Mutating a minibinder against Shewanella ApaG

The surface of ApaG covered by this binder is mostly β-strand, edged by loops and a short stretch of helix. The target is the Shewanella protein, possibly a single domain of it, and the binder is a helical miniprotein of 83 residues.

Target sequence: MSFPIDSIKIKVESHFLAQQSSLLEGKYVFSYTVTIVNLSDINVTLKSRHWIITDANGAESQVKGPGVVGETPTIAPNNAYQYTSGTVFETPVGFMHGRYTMESGLGETFEASIPSFRLAMPGVMQ

Starting binder sequence: ETERERILREAKEKLTEAVESGDEEKIRKALAVLLYLLIYYTFPIYVSNAESMANNITLEQIREIAEAFKNGTGEKKLLKYYE

In silico complex, binder last:
């Protein structure tokens, strides 16, 4: 009964896409790359995602859906899965956090928390 | 009108025509093309599975997306299925 959830390590890196952004239009485009590492002895499959997205004005939105980037990857023991996606903010700074719903190779469903990360145009708060 | 604007406009028109036809296969193909192009022009990312993403969107949600394009909020609404 107890998939060791701490064995799933999640890291997110974000990048500001200046060429796709328009400060005059209030359009701040970012990509983010998620790395998910399975340190357990059992396959895990990513089934769905839930993002909570907050801009610099405190406006919150949520994203829920099956898979990531159209995939429901299975991550073998001691292996990693990496994907890149994107988001568009109306402010030069924002934050994302959330969770993945995952299924172990033994059929147990669990949630892995996605740590909060900052998405910011370079130079903000520096 | 730029090439980007023309290509996206034509893809949006194809989605609208497909929705009006009521043909689910046409609707999903048109949505997959629009989703692929929108992601490419927004994030310069080539997605190989836009059809898979489109298949996970209900017909009701697709009609909402098509309506949102009339109000200028459709791109933001559609991109949530990629985020």
């Amino acid at each position: 009964m107890s998939f060791p959830i701490d064995s799933i390590k999640i890291k997110v890196e974000s990048h500001f896409l200046a060429q796709q952004s328009s400060l005059l239009e209030g359009k701040y485009v970012f990509s983010y790359t998620v790395t998910i590492v399975n340190l357990s002895d059992i396959n895990v499959t990513l089934k769905s995602r839930h993002w909570i997205i907050t801009d610099a004005n405190g406006a919150e939105s949520q994203v829920k859906g099956p898979g990531v980037v159209g995939e429901t990857p299975t991550i073998a023991p001691n292996n990693a899965y990496q994907y890149t996606s994107g988001t568009v903010f109306e402010t030069p700074v924002g934050f994302m956090h959330g969770r993945y719903t995952m299924e172990s190779g033994l059929g147990e469903t669990f949630e892995a928390s996605i740590p909060s990360f900052r998405l910011a145009m370079p130079g903000v708060m520096q | 009108e730029t090439e980007r604007e023309r290509i996206l406009r034509e893809a949006k028109e194809k989605l609208t025509e497909a929705v009006e036809s009521g043909d689910e296969e046409k609707i999903r193909k048109a949505l997959a093309v629009l989703l692929y192009l929108l992601i490419y022009y927004t994030f310069p990312i080539y997605v190989s599975n836009a059809e898979s993403m489109a298949n996970n969107i209900t017909l009701e949600q697709i009609r909402e997306i098509a309506e949102a394009f009339k109000n200028g909020t459709g791109e933001k609404k559609l991109l949530k299925y990629y985020e």

All structures and binding effects described here were computed, not measured. Each round tested a binder mutation against the baseline, the best design up to that point.

1. Y81→Q scored far below the baseline, here the starting design. In the binder's fifth helix, Y81 had hydrogen-bonded through its backbone to target R49. Glutamine has the same backbone, yet the variant could not be placed reliably on the target, suggesting that the ring helped hold this segment in position.

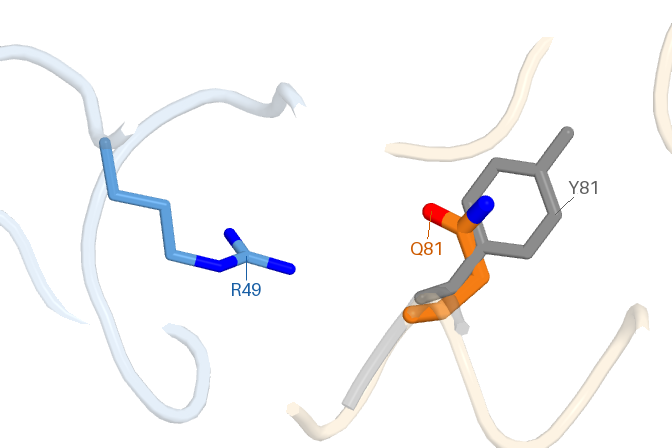
Y81→Q beside target R49, with the old side chain gray, the new one orange and target residues blue. Dashes in these pictures mark polar contacts in a single prediction; the discussion ignores those that don't recur across predictions.

2. E83→Q increased predicted affinity. The binder's last residue kept its contact with target V63, its hydrogen bond to T87 and its backbone bond to R49. It stopped packing against T87, while its backbone gained bonds to target Y32 and W51. A neutral amide may settle more easily than a charged side chain on these largely uncharged strands. The mutation joined the baseline.

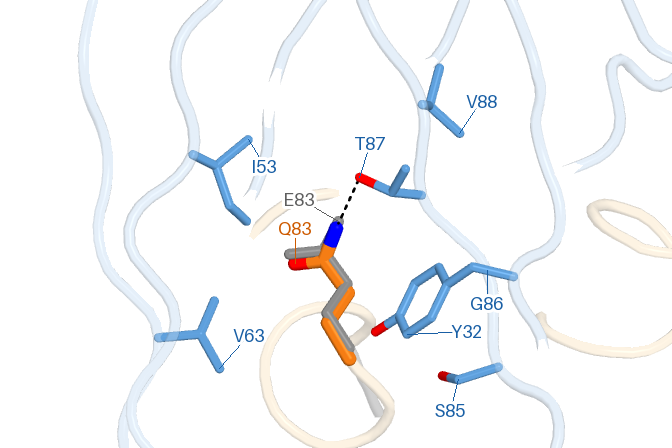
E83→Q among target Y32, V63, T87 and their neighbors.

3. N49→S left predicted affinity about the same. Serine preserved the hydrogen bond from this binder loop to the backbone of target V69, so a smaller neutral polar group apparently sufficed. The baseline retained asparagine.

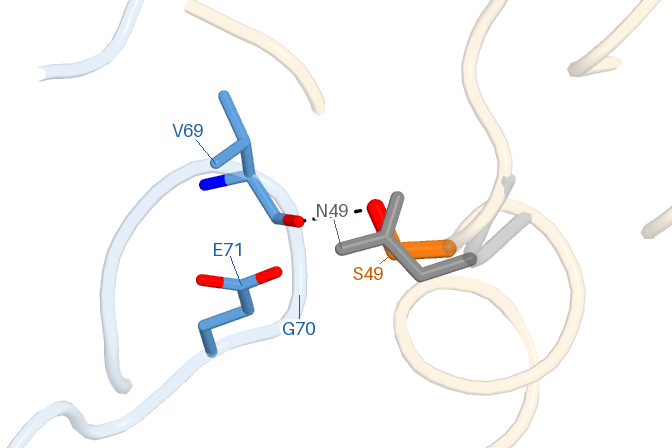
N49→S near target V69, G70 and E71.

4. N49→Y was predicted to impair binding severely. The bond to target V69 gave way to a complex with no dependable arrangement. The ring was probably too bulky for a spot so close to the target's main chain.

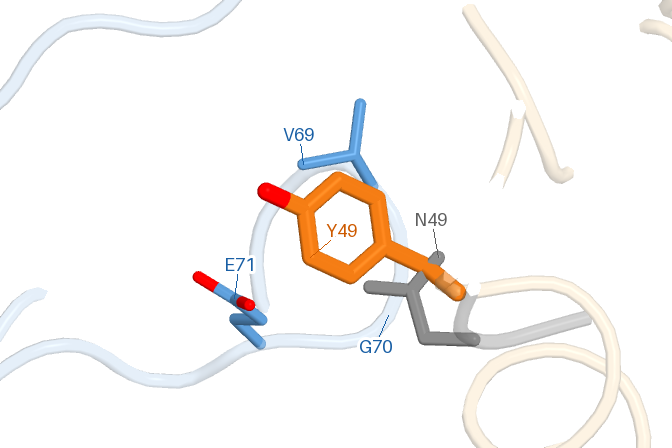
N49→Y alongside target V69, G70 and E71.

5. Y41→F scored level with the baseline and was not kept. This residue in the binder's second helix bonded to target Q20 through its backbone both before and after, which may explain why the hydroxyl was dispensable.

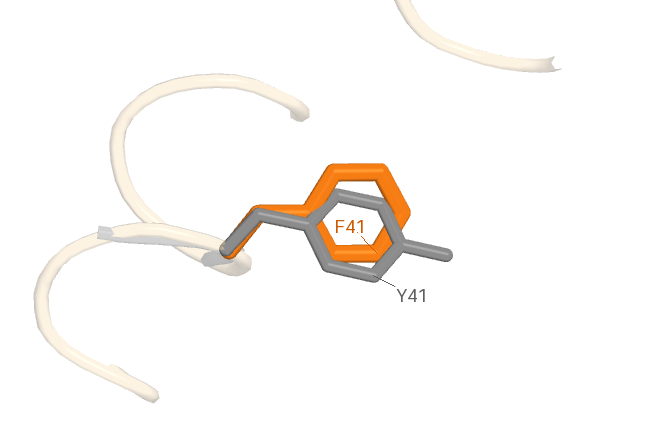
Y41→F, with no target residue close enough to be drawn.

6. With Y81→W, predicted affinity was lower. The backbone bond to target R49 survived, while contacts shifted around target G70: binder S52 traded packing for a hydrogen bond to its backbone, and binder M53 came to touch it. These shifts do not clearly explain the decline. Since glutamine had fared worse, a ring seemed useful here, with tyrosine the better fit.

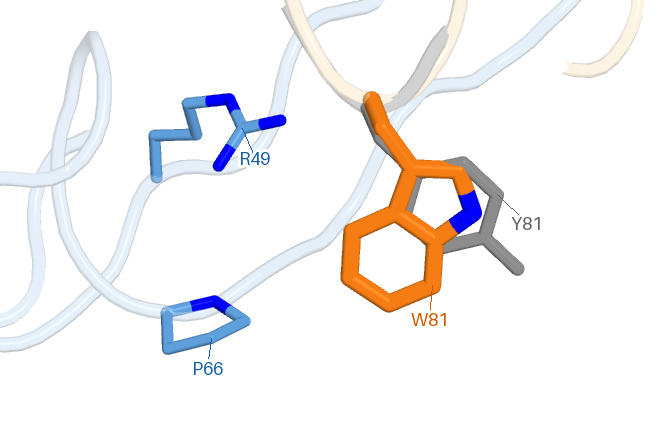
Y81→W with target R49 and P66.

7. N49→D sharply decreased predicted affinity. The hydrogen bond to target V69 disappeared, and the new negative charge lay near target E71. Aspartate is close to asparagine in shape but cannot donate a side-chain hydrogen bond, so repulsion and the missing donor were both plausible causes.

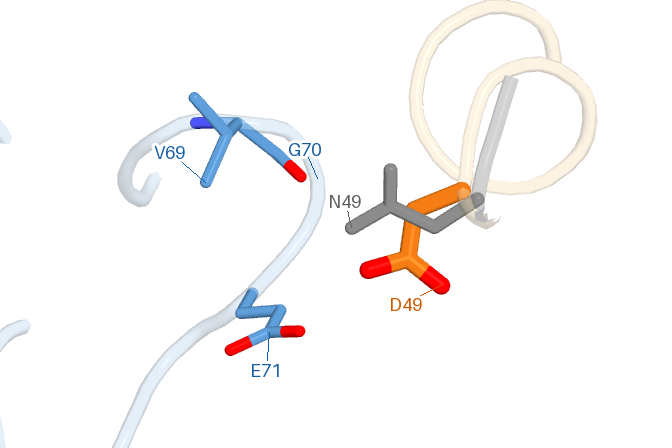
N49→D next to the target loop of V69, G70 and E71.

8. F43→W scored far below the baseline. From the binder's second helix, F43 had nestled against target L17, V29, G86, T87 and V88, a largely nonpolar patch where glycine leaves room for a ring to lie close. Tryptophan yielded no trustworthy binding mode, perhaps because its double ring did not fit.

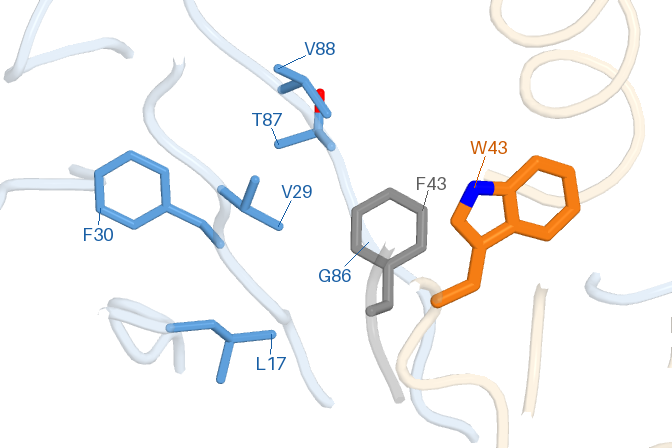
F43→W at target L17, V29, F30, G86, T87 and V88.

9. Predicted affinity was also much lower with F43→M, and the binder's position became uncertain. Methionine is hydrophobic, but its flexible chain presumably could not reproduce the flat face that phenylalanine presented to the strands.

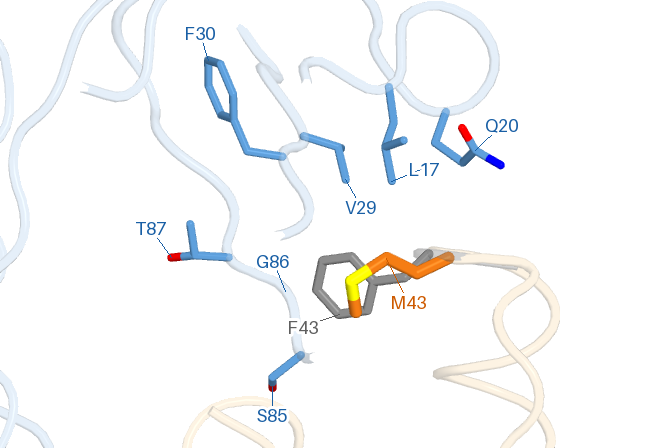
F43→M near target L17, Q20, V29, G86 and T87.

10. F43→K was predicted to impair binding greatly, leaving no convincing complex. Besides removing the ring, it would have put a charge between target V29 and V88, where shedding water is likely to be costly.

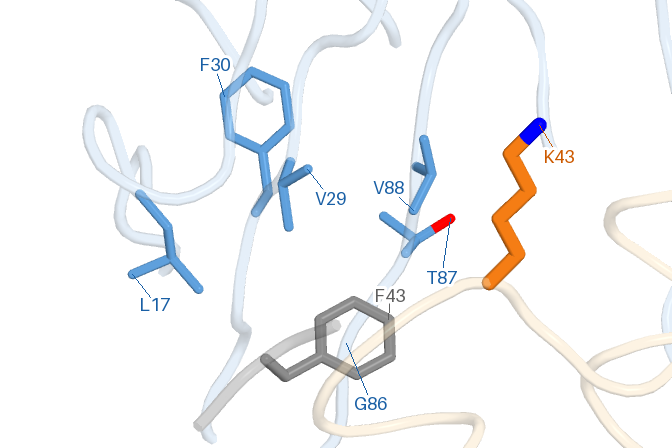
F43→K laid onto the earlier design's pose, with target L17, V29, G86 and V88.

11. For F43→H, predicted affinity decreased steeply, and again the binder could not be located with confidence. Histidine is flat and aromatic, but it was probably too small and polar to replace phenylalanine on this patch.

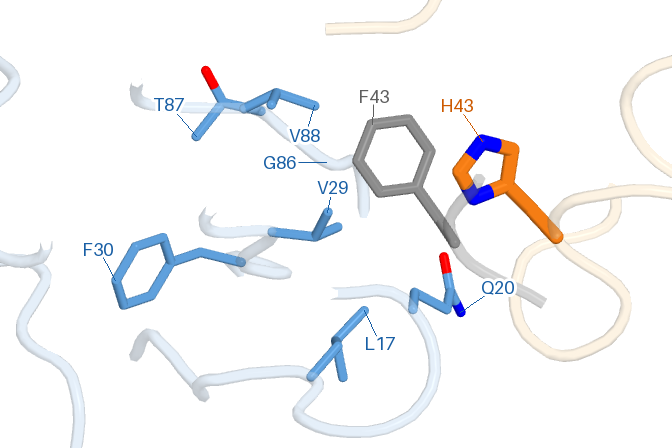
F43→H facing target L17, V29, G86, T87 and V88.

12. F43→Y scored below the baseline. Tyrosine still lay against target V29, G86, T87 and V88 and added hydrogen bonds to the backbone of G86 and T87, but it lost L17. Binder S52 and M53 rearranged around target G70 as in round 6. Accommodating the hydroxyl may have displaced the ring, at a cost the new bonds did not repay.

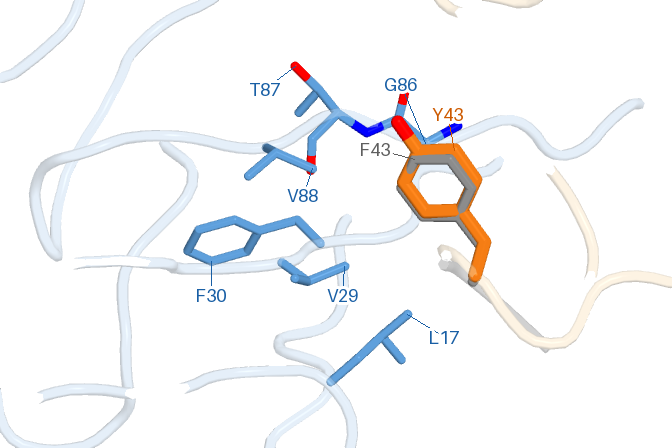
F43→Y with target L17, V29, F30, G86, T87 and V88.

13. R4→K made no appreciable difference to predicted affinity. In the binder's first helix, arginine had sat near the likewise positive target K27, whereas lysine made no lasting target contact. That encounter evidently mattered little, and R4 stayed.

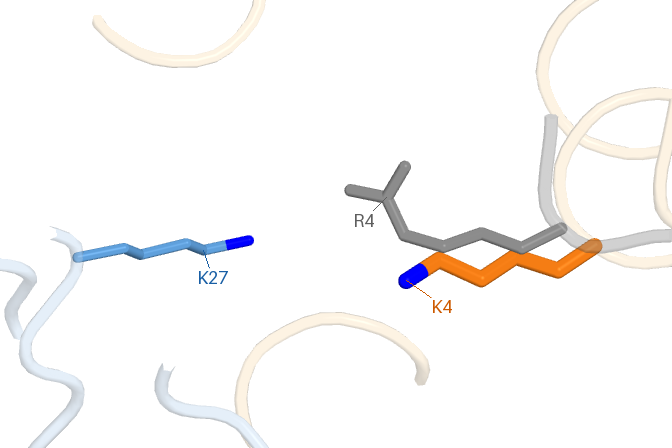
R4→K and target K27.

14. Predicted affinity was essentially unchanged by S52→T. Serine, in the binder's third helix, had rested against target G70, which threonine only grazed. The contact seemed to contribute little, and the baseline kept serine.

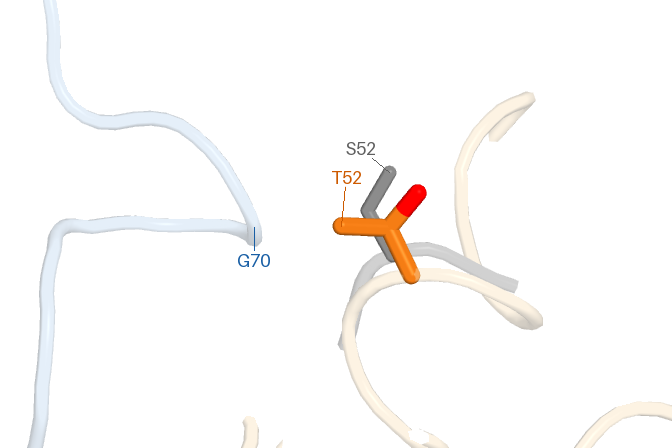
S52→T beside target G70.

15. M53→T scored far below the baseline. Methionine had reached from the third helix to pack against target V69, and without it no reliable complex emerged. Threonine is shorter, more polar and less suited to helices, so either lost packing or a disturbed helix could have been responsible.

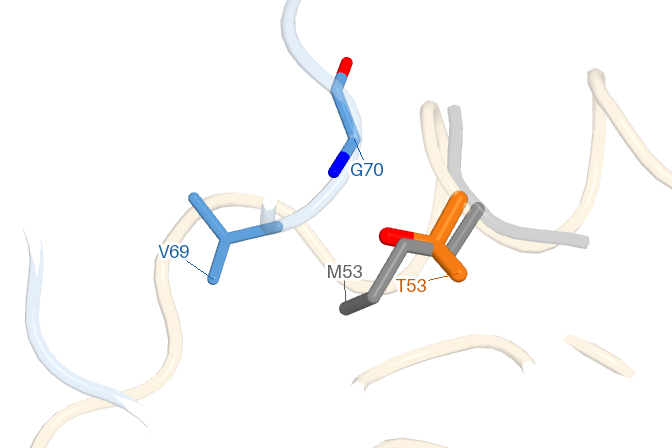
M53→T near target V69 and G70.

16. F43→L gave a much lower predicted affinity. The phenylalanine's contacts on the strands were replaced by an ill-defined binding mode. Like methionine, branched leucine suggested that hydrophobicity alone was insufficient without the right flat shape.

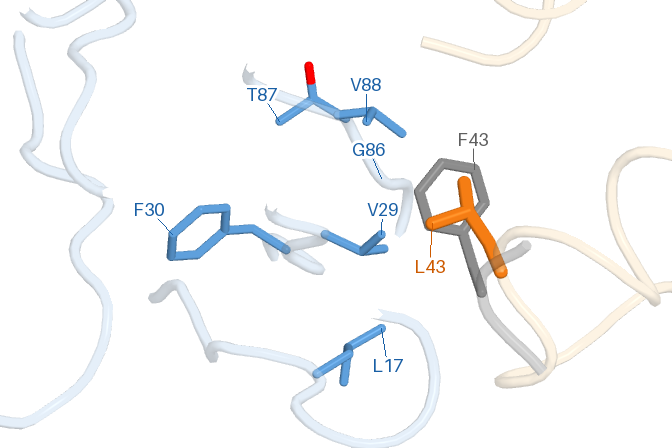
F43→L against target L17, V29, G86, T87 and V88.

17. Y82→F was predicted to improve binding. This fifth-helix residue still packed against target V69 and S85 and kept its backbone bond to S85. It gave up the hydrogen bond to the backbone of target T84, while binder I45 gained contact with S85. The hydroxyl may have cost more to bury than its bond returned, or its removal may have allowed closer packing. The mutation was carried forward.

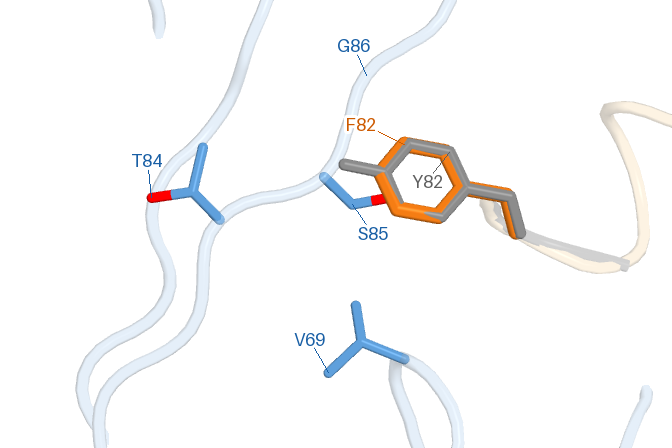
Y82→F among target V69, T84, S85 and G86.

The best design carried E83→Q + Y82→F. It scored far above the starting binder, and its interface was modelled with confidence.

Final binder sequence: ETERERILREAKEKLTEAVESGDEEKIRKALAVLLYLLIYYTFPIYVSNAESMANNITLEQIREIAEAFKNGTGEKKLLKYFQ

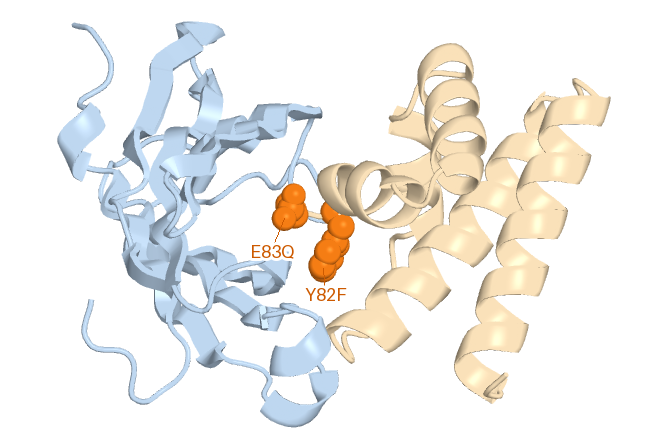
The final complex, with the target pale blue, the binder pale orange and the side chains that differ from the start as orange spheres.

On this target, the predictions favored close nonpolar packing at a few positions. Binder position 43 needed phenylalanine over target L17, V29 and G86 to V88, and every replacement tried there scored lower. Target V69 was best served by methionine at binder position 53 and phenylalanine at 82, the latter also covering target S85.

Around that packing, the binder's C-terminal residues held target R49 through backbone hydrogen bonds, with tyrosine preferred at position 81 and glutamine preferred over glutamate at 83. Binder position 49, beside the target's V69 to E71 loop, suited a small neutral polar residue such as asparagine or serine. Binder positions 4, 41 and 52 tolerated conservative mutations without benefit.

The predictions argued against bulk or negative charge at binder position 49, a short polar residue at 53, and hydroxyls on the rings at 43 and 82, even where those hydroxyls formed hydrogen bonds to the target.